# Interface mutations in a minibinder against a YprB ribonuclease H-like protein

The target was a bacterial YprB ribonuclease H-like domain-containing protein.

Target sequence: MSHKYLAFDIETAKVLPENVSDLNSFRPLGITCAAIWCTEKNEPEVFYSETPDGFPAPQMSEQDLVSLIKYIQQKVDSGYTIITHNGLGFDFDILAEESGHFSACRKLALQHVDMMYHFFCGKGFPISLNAAAKAIGLSKPADIDGAVAPTLWKEKEYQKVLEYVAQDCRLTLDIAETSEQNDRISWITQRGKQSYFELPSGWLTVEQASKLPLPDTSWMDNPWPRSKFTHWLE

Starting binder sequence: QLTAKELVAEYRANPPQGSDSPRSKALREELRQIIDRLEEVMKQGDGPAQWFEQHQLYEEYKEVMEEHQQAIAEEQ

Co-folded model of the target and the binder:
């Protein structure tokens, strides 16, 4: 039985200086927009707040974020599993702060699949979305990355940002489904070899992945604890 | 096992030695490039992309070093 997935991704509003080492020192970041993409759909759903004249607002309102949380919960209640890349350490943390609905976001975060977190719990380091995409023959020729999206939104390039966040959702879904079918998430090493992390039981939720044995991190100078991603859950 | 930082330091202090054969020299150049890139990535910070690349470079270094040691042994 294949899973019904709902990919979820946000873009932040605050324009940051270059080479930021501590993103949390700039919070609150705000949310300009979000996207979801459900497994069977041929198009994404995008979310943003509008000004009274019908243009996108500089950031989503608390009310619209609460409505988004409720909508996502309805999809989960109907049988979707939320799937993200670092939604635990980023998207749900920020959504909780910006909406004020910590309990709801905490619950969604724990019961969802975060591909990066699952990989991290098993290997001790994260996998990038782009590396996983390349391993299955997917790539984005787009020159936009998450660091420039706030600037583009401020410059009123709304469609570019909405397309970017939707593309990340599509890519997340494709990686999640292909990895589940193959029982592994893969990447290509710099020498051109295929490497992989096995998913013998498929994707684990954040709660389930947190129970994995600690990996060997003896090669790392300053390995991250799992609490780097889970601390906001209390 | 050495950490990535210790690996860079060990390489800089004691670069691998080998023969003048084209293969041995190419493998040593590859080791140098891996170490240079590893050091550069460590300076960029501790983001997810940086940790992922550090792991790839560390594993690649081990593979190339093993190939270099094998090349030296075969050149007897």
């Amino acid at each position: 039985m294949s899973h019904k997935y709902l990919a979820f991704d946000i873009e932040t509003a605050k324009v940051l200086p270059e080479n930021v080492s501590d993103l949390n020192s700039f919070r609150p970041l705000g949310i300009t927009c979000a996207a979801i993409w459900c497994t069977e759909k041929n198009e994404p759903e995008v979310f943003y707040s509008e000004t009274p004249d019908g243009f996108p607002a500089p950031q989503m309102s608390e009310q619209d974020l609460v409505s988004l949380i409720k909508y996502i919960q309805q999809k989960v209640d109907s049988g979707y599993t939320i799937i993200t890349h670092n939604g635990l350490g980023f998207d749900f943390d920020i959504l909780a702060e910006e909406s004020g609905h910590f309990s709801a976001c905490r619950k969604l975060a724990l019961q969802h699949v975060d591909m990066m977190y699952h990989f991290f719990c098993g290997k001790g380091f994260p996998i990038s979305l782009n590396a996983a995409a390349k391993a299955i023959g997917l790539s984005k020729p787009a020159d936009i990355d998450g660091a420039v999206a706030p600037t583009l939104w401020k410059e009123k390039e709304y469609q570019k940002v909405l397309e970017y966040v939707a593309q990340d959702c599509r890519l997340t879904l494709d990686i999640a489904e292909t990895s589940e079918q193959n029982d592994r998430i893969s990447w290509i090493t710099q020498r051109g070899k295929q490497s992989y992390f096995e998913l013998p039981s498929g994707w684990l939720t954040v709660e389930q992945a947190s129970k994995l044995p600690l990996p060997d991190t003896s090669w790392m100078d300053n390995p991250w604890p799992r609490s780097k991603f889970t601390h906001w859950l209390e | 096992q050495l950490t990535a930082k210790e690996l860079v330091a060990e390489y800089r202090a004691n670069p691998p030695q080998g023969s003048d054969s084209p293969r041995s020299k190419a493998l040593r150049e590859e080791l140098r490039q891996i170490i240079d890139r590893l050091e550069e990535v460590m300076k960029q910070g501790d983001g997810p992309a940086q940790w992922f690349e550090q792991h790839q470079l560390y594993e690649e270094y081990k593979e190339v070093m093993e190939e270099h040691q094998q090349a030296i042994a075969e050149e007897q």

Every structure and binding outcome described here was computed rather than measured.

## Helix 3 and the loop before it

The first step mutated binder Phe52 to Leu and His55 to Leu, both in helix 3. Phe52 had rested against target Phe125, Pro126, Ile127, Ala131 and Trp187, and His55 against Phe125 and Trp219. Predicted affinity declined from the starting design, which remained the incumbent. The variant could not be placed confidently on the target. This aromatic-rich surface may prefer flat rings to leucines, although the two mutations were not separated.

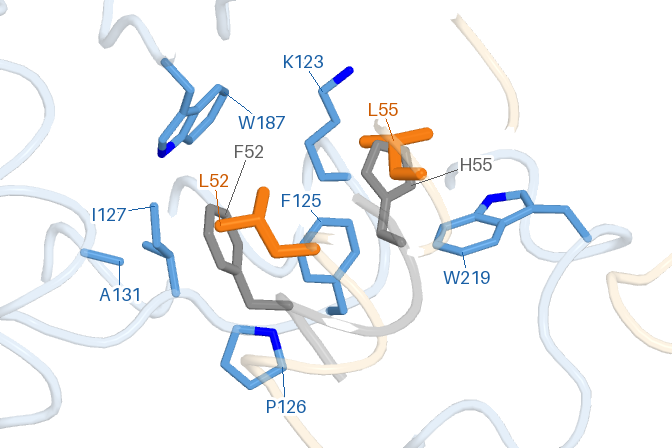
Phe52 to Leu and His55 to Leu are shown near target Phe125, Trp187 and Trp219, with old side chains gray, new ones orange and target residues blue. Each close-up shows one of several predicted models, with close polar atoms joined by dashes; the text goes by what most predictions agree on, which may be fewer bonds.

The second step changed binder Trp51 to Gln, replacing a helix 3 ring that lay against target Pro126, Met220, Asn222 and Trp224. The variant was predicted to bind better and became the incumbent. Gln51 kept the contacts with Met220 and Trp224, while binder Asp46 gained a hydrogen bond to target Asn222. A slimmer side chain may have let the neighboring binder loop settle against the target.

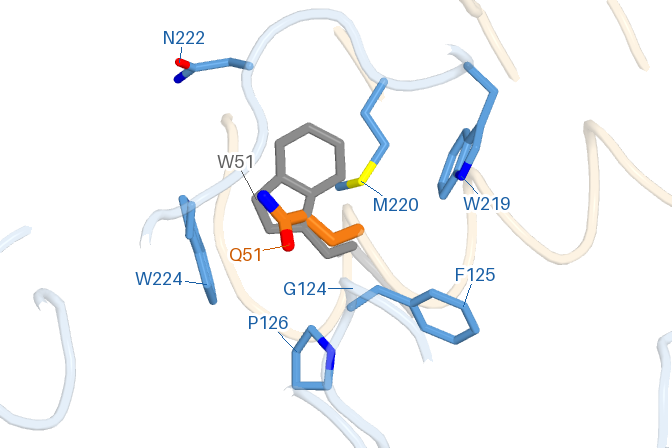
Trp51 to Gln is shown with target Pro126, Met220, Asn222 and Trp224.

The third step combined Glu30 to Arg in binder helix 2 with Asp46 to Tyr in the following loop. Glu30 had formed a salt bridge with target Arg191, and Asp46 had hydrogen-bonded to target Asn222 and Trp224. The computed verdict on binding was unfavorable. Arg30 only grazed target Gln190, Tyr46 leaned on Trp224 without either hydrogen bond, and binder Glu63 lost its salt bridges to target Arg191 and Lys193. Charge repulsion and lost polar contacts could both have contributed.

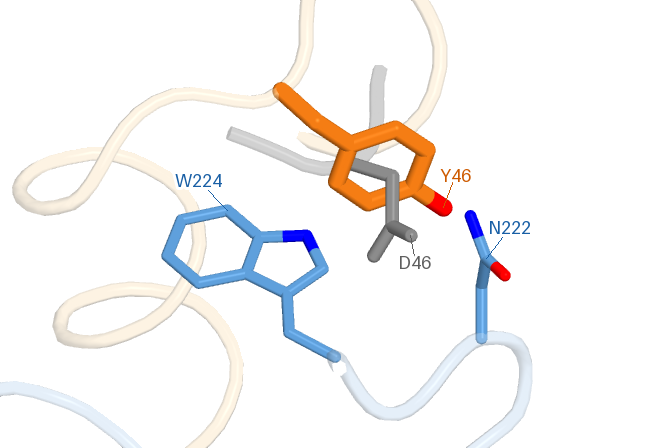
Asp46 to Tyr is shown beside target Asn222 and Trp224.

The fourth step mutated binder Leu2 to Met and Asp46 to Leu. Leu2 had only brushed target Ser218 and Trp219, whereas Asp46 held its two hydrogen bonds. Predicted affinity went down. Met2 stayed peripheral, Leu46 scarcely reached target Trp224, and binder Gln51 lost contact with target Met220. The loss of a polar group at position 46 seemed the likelier cause, though it was not isolated.

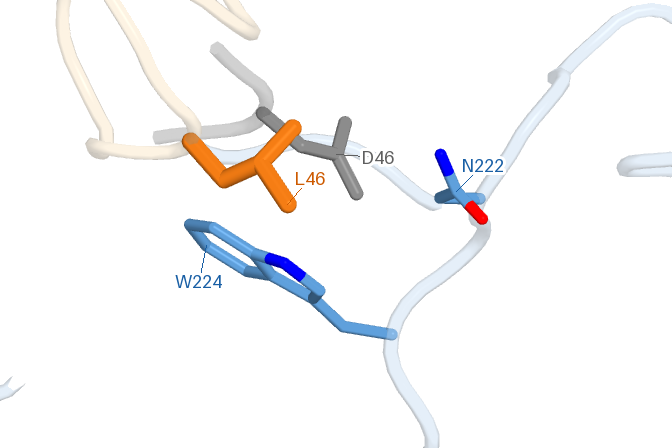
Asp46 to Leu is shown beside target Asn222 and Trp224.

The fifth step changed Pro48 to Ala and Glu60 to Asp in binder helix 3. Pro48 had touched target Pro126 and Trp224, while Glu60 lay against target Gln190 and Arg191 and hydrogen-bonded to the Gln190 backbone. The variant was expected to bind better, and both mutations were carried forward. Ala48 kept the proline's partners, and Asp60 retained only Arg191. Binder Glu53 gained a hydrogen bond to Gln190, and binder Asp46 lost its bond to target Asn222. These exchanges did not clearly explain the gain or assign it to either mutation.

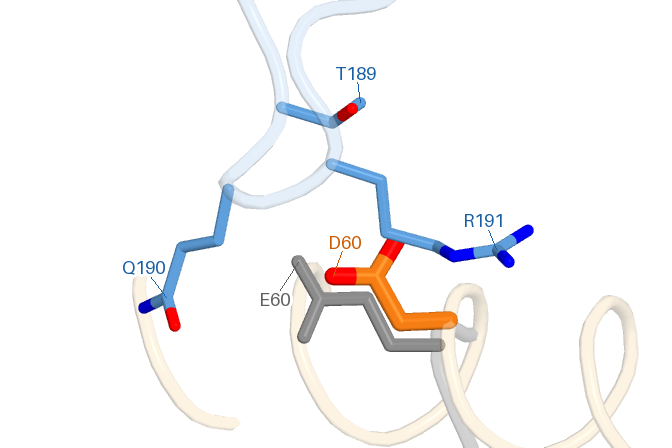
Glu60 to Asp is shown with target Thr189, Gln190 and Arg191.

## Contacts around target Trp219 and Gln190

The sixth step mutated Gln1 to Asn and Thr3 to Ile in the binder's N-terminal loop. Gln1 had lightly touched target Asp216, Ser218 and Trp219. Thr3 had nestled against target Trp219, Met220 and Asp221, with a hydrogen bond to Asp221. The pair was predicted to be strongly unfavorable for binding. Asn1 gained a hydrogen bond to Ser218, while Ile3 kept the packing but lost the bond to Asp221, suggesting that the threonine hydroxyl mattered.

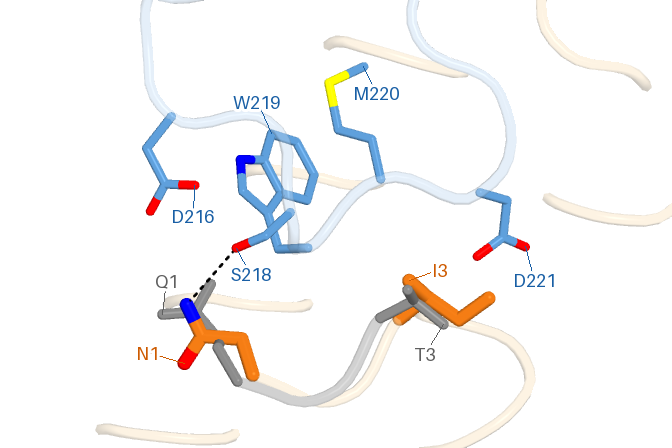
Gln1 to Asn and Thr3 to Ile are shown with target Ser218, Trp219 and Asp221.

The seventh step changed Tyr58 to Gln and Glu67 to Arg in binder helix 3. Tyr58 had rested on target Trp219, and Glu67 had formed a salt bridge with target Arg191. Modelled affinity showed a large decline from the incumbent. Gln58 still touched Trp219 and hydrogen-bonded to its backbone, but Arg67 found no stable partner, and binder Glu63 and Val64 also lost contacts with Arg191. Either the missing ring or the reversed charge could have been responsible.

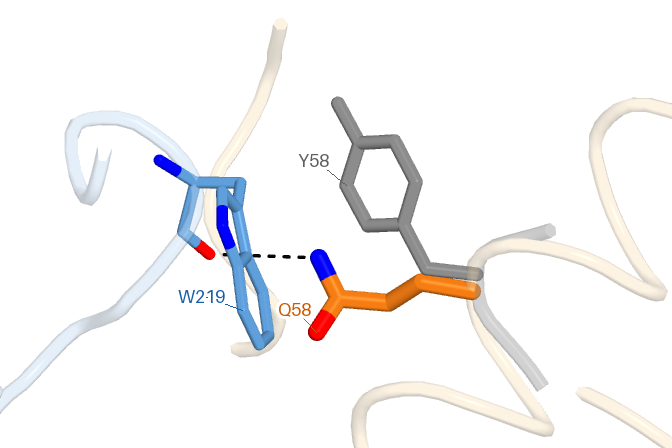
Tyr58 to Gln is shown against target Trp219.

The eighth step paired binder Thr3 to Ile with Gln51 to Ala. Thr3 had supplied the bond to target Asp221, while Gln51 contacted target Met220 and Trp224 and, in this incumbent, hydrogen-bonded to the Asn222 backbone. The variant was predicted to bind far worse. Ile3 touched only target Trp219, and Ala51 contacted target Phe125, Trp219 and Met220 but not Trp224. Both positions had lost a hydrogen bond, which plausibly loosened the hold on this target loop.

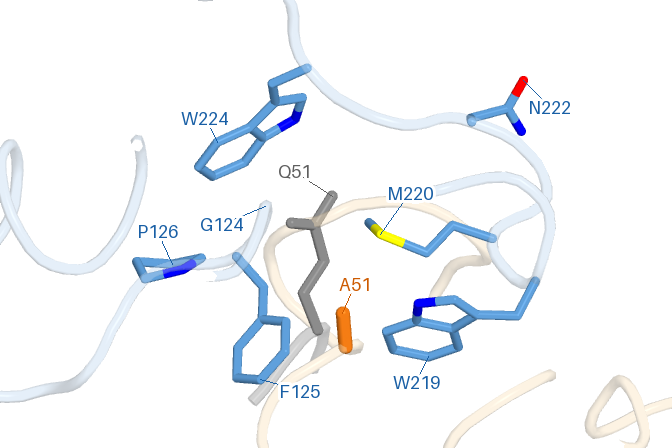
Gln51 to Ala is shown among target Phe125, Trp219, Met220 and Trp224.

The ninth step mutated Glu53 to Met and Gln54 to Ile in binder helix 3. Glu53 had hydrogen-bonded to target Gln190, and Gln54 had skimmed target Trp219. The computed binding verdict was neutral, and the incumbent was retained. Met53 lay against Gln190 and Ile54 against Trp219, so added nonpolar contact may have roughly offset the lost hydrogen bond.

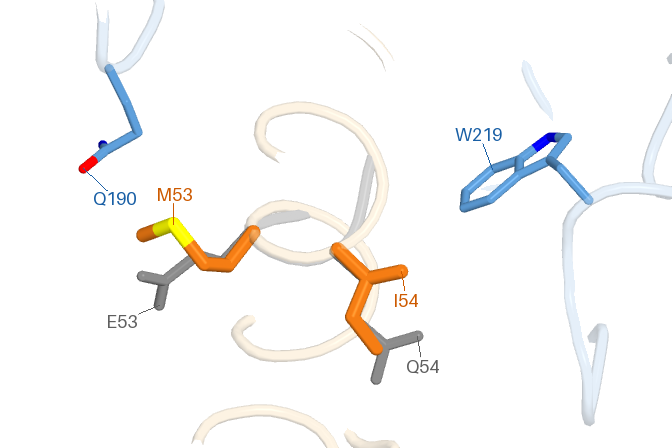
Glu53 to Met and Gln54 to Ile are shown with target Gln190 and Trp219.

The tenth step changed only binder Gln51 to Thr, replacing the side chain that reached target Met220, Asn222 and Trp224. Predicted affinity fell. Thr51 instead touched target Phe125 and Pro126, and binder Ala48 lost contact with Trp224. Taken with the tryptophan and alanine variants, this suggested that glutamine was long enough to span Met220 and Trp224 without the bulk of a large ring.

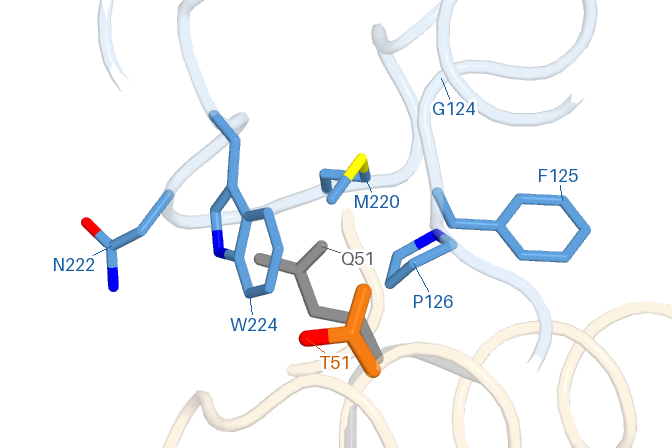
Gln51 to Thr is shown among target Phe125, Pro126, Met220 and Trp224.

The eleventh step combined binder Thr3 to Val with Leu57 to Tyr. Thr3 had bonded to target Asp221, and Leu57, in helix 3, had made only glancing contact with target Gln190. The variant was expected to bind much worse. Val3 preserved the packing but not the hydrogen bond. Tyr57 settled against Gln190, and binder Glu53 lost its bond to that residue. Because valine resembles threonine in shape, the result again implicated the hydroxyl, although Tyr57 may have contributed.

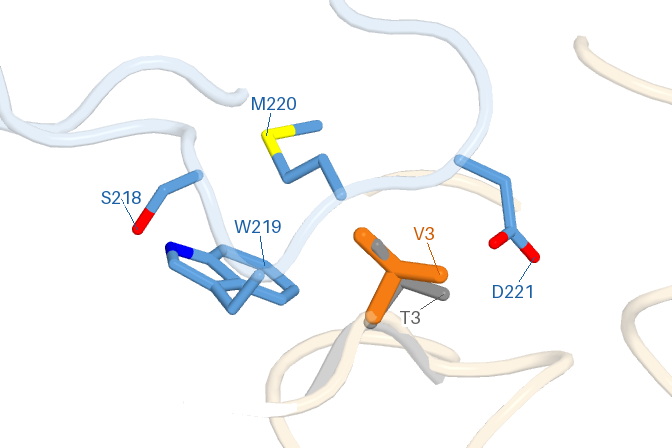
Thr3 to Val is shown with target Trp219, Met220 and Asp221.

The twelfth step mutated binder Gln1 to Asn and, in helix 2, Met42 to Ile. Both original residues were marginal, Gln1 brushing target Asp216, Ser218 and Trp219, and Met42 brushing target Asp221. The pair was predicted to favor binding and entered the incumbent. Asn1 hydrogen-bonded to Asp216 and Ser218, whereas Ile42 made no consistent target contact. Binder Lys5 gained packing against Asp221, and binder Asp46 recovered its bond to target Asn222. This step alone could not show which mutation helped.

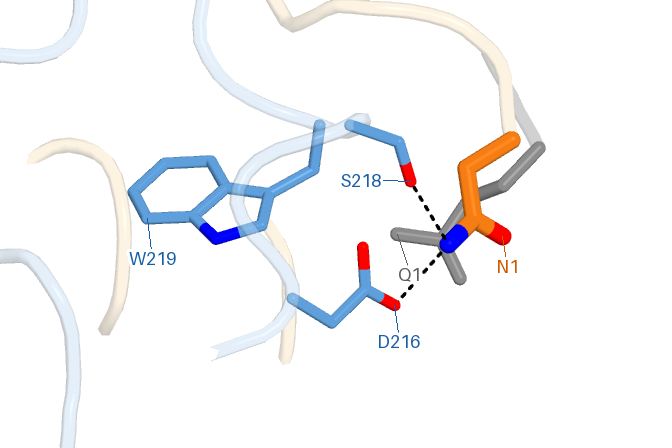
Gln1 to Asn is shown with target Asp216, Ser218 and Trp219.

## The aromatic patch and the binder's N-terminus

The thirteenth step changed binder Asp46 to His and His55 to Phe. Asp46 had hydrogen-bonded to target Asn222 and, through the backbone, to Trp224, while His55 lay against target Phe125 and Trp219. Predicted affinity declined sharply from the incumbent. His46 touched target Asp221 and Asn222 but made neither bond, and Phe55 added contacts with target Lys123 and Trp187. The extra contact may have failed to replace the hydrogen bonds, or the larger ring may have fitted poorly.

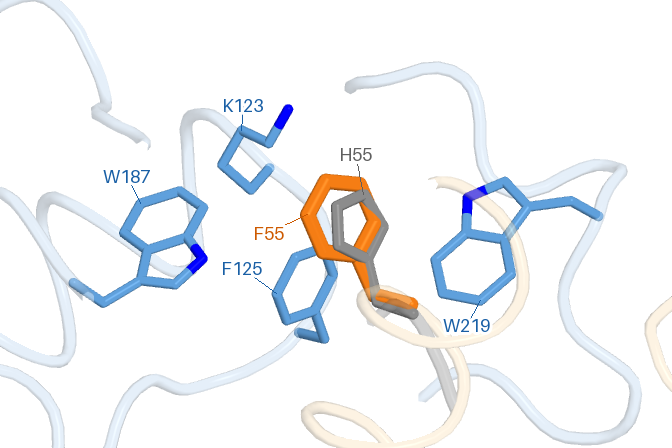
His55 to Phe is shown among target Lys123, Phe125, Trp187 and Trp219.

The fourteenth step reverted binder Asn1 to Gln, replacing the residue bonded to target Asp216 and Ser218. The variant was predicted to bind about as well, and Asn1 stayed in the incumbent. Gln1 made only faint contacts, so those bonds appeared dispensable. By inference, Met42 to Ile underlay the gain in the twelfth step, though no direct contact explained it, and Thr3 to Ile underlay the loss in the sixth.

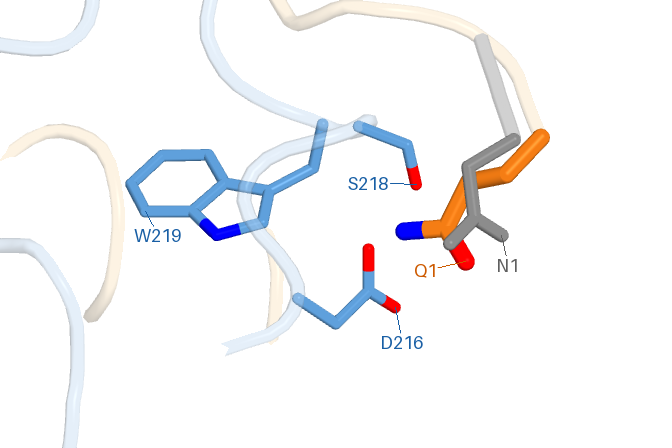
Asn1 to Gln is shown with target Asp216, Ser218 and Trp219.

The fifteenth step mutated binder Thr3 to Phe, at the position tucked against target Trp219, Met220 and Asp221. The computed verdict on binding was strongly unfavorable. No reliable arrangement of the complex emerged. Like isoleucine and valine, phenylalanine lacked a hydroxyl for Asp221, and its ring may also have been too large for the site.

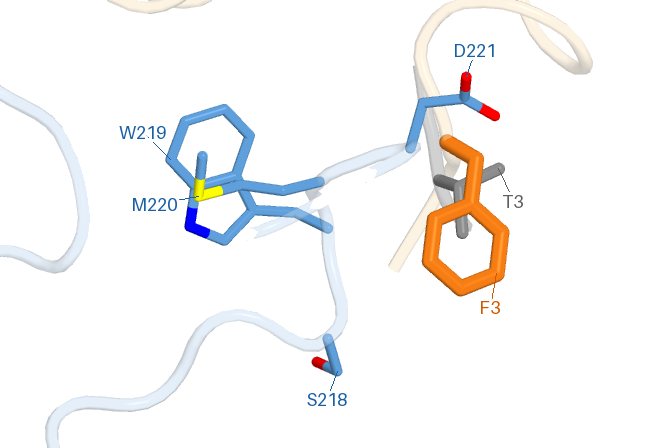
Thr3 to Phe is shown with target Trp219, Met220 and Asp221.

The sixteenth step changed Ala4 to Leu in binder helix 1, where the main chain hydrogen-bonded to that of target Trp219. Predicted affinity stayed about the same, and Ala4 was kept. Leu4 preserved the bond and leaned on Trp219, while binder Thr3 lost its contact with that residue. The position probably tolerated the change because its bond did not require a particular side chain.

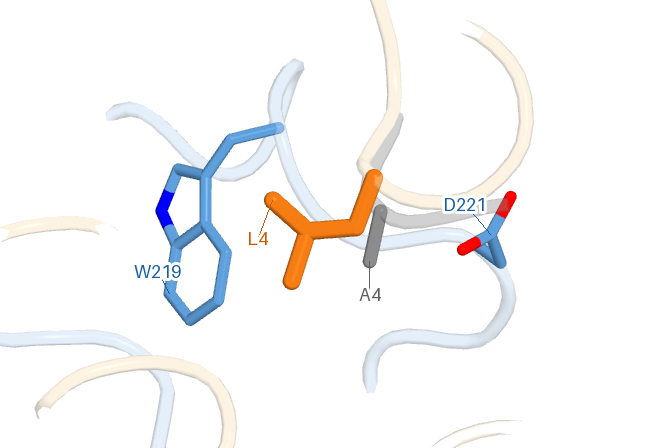
Ala4 to Leu is shown beside target Trp219 and Asp221.

The seventeenth step mutated binder Tyr58 to Val, replacing the ring that rested on target Trp219. The mutation was predicted to be highly unfavorable for binding. Val58 hardly reached Trp219. Together with the earlier glutamine variant, this suggested that a large aromatic side chain suited the position, although valine's low helix propensity may also have counted.

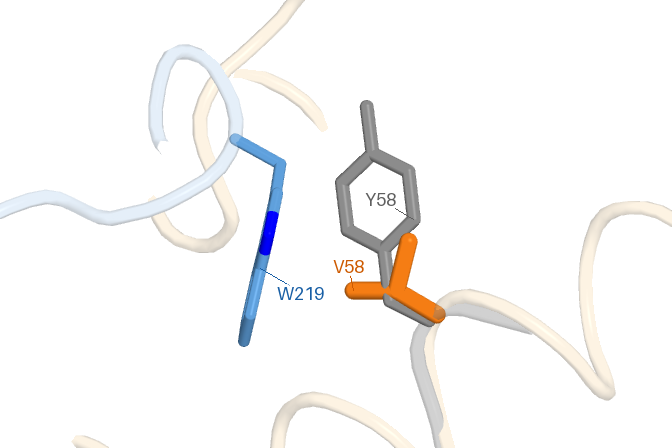
Tyr58 to Val is shown against target Trp219.

## The interface as a whole

The best design was the incumbent from the twelfth step, which was predicted to bind far better than the start. It carried Gln1 to Asn, Met42 to Ile, Pro48 to Ala, Trp51 to Gln and Glu60 to Asp, and its interface was modelled with confidence.

Final binder sequence: NLTAKELVAEYRANPPQGSDSPRSKALREELRQIIDRLEEVIKQGDGAAQQFEQHQLYEDYKEVMEEHQQAIAEEQ

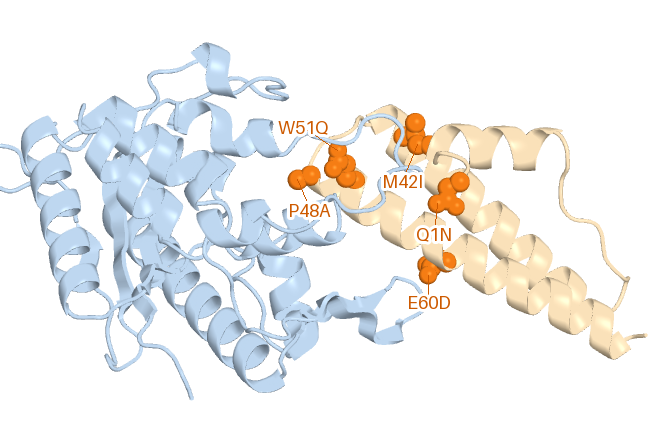
The final complex is shown with the target pale blue, the binder pale orange and the side chains that differ from the start as orange spheres.

The predictions favored a binder that held the target loop from Trp219 to Trp224 with both hydrogen bonds and close packing. The clearest preferences were threonine at binder position 3, bonded to target Asp221, a tyrosine ring at 58 against target Trp219, and a long, slim glutamine at 51. Aspartate at 46 also appeared useful, although it was only changed alongside other residues.

Paired mutations further supported keeping binder Phe52 and His55 on the aromatic surface around target Phe125, and acidic side chains at binder positions 30 and 67 facing target Arg191. Binder positions 1, 4, 53 and 54 tolerated the substitutions tried, while Ile42, Ala48 and Asp60 accompanied gains that the contacts left unexplained. The predictions disfavored designs with nonpolar residues at position 3, short side chains at 51 or 58, bulkier replacements for Asp46, or arginine in place of the glutamates at 30 and 67.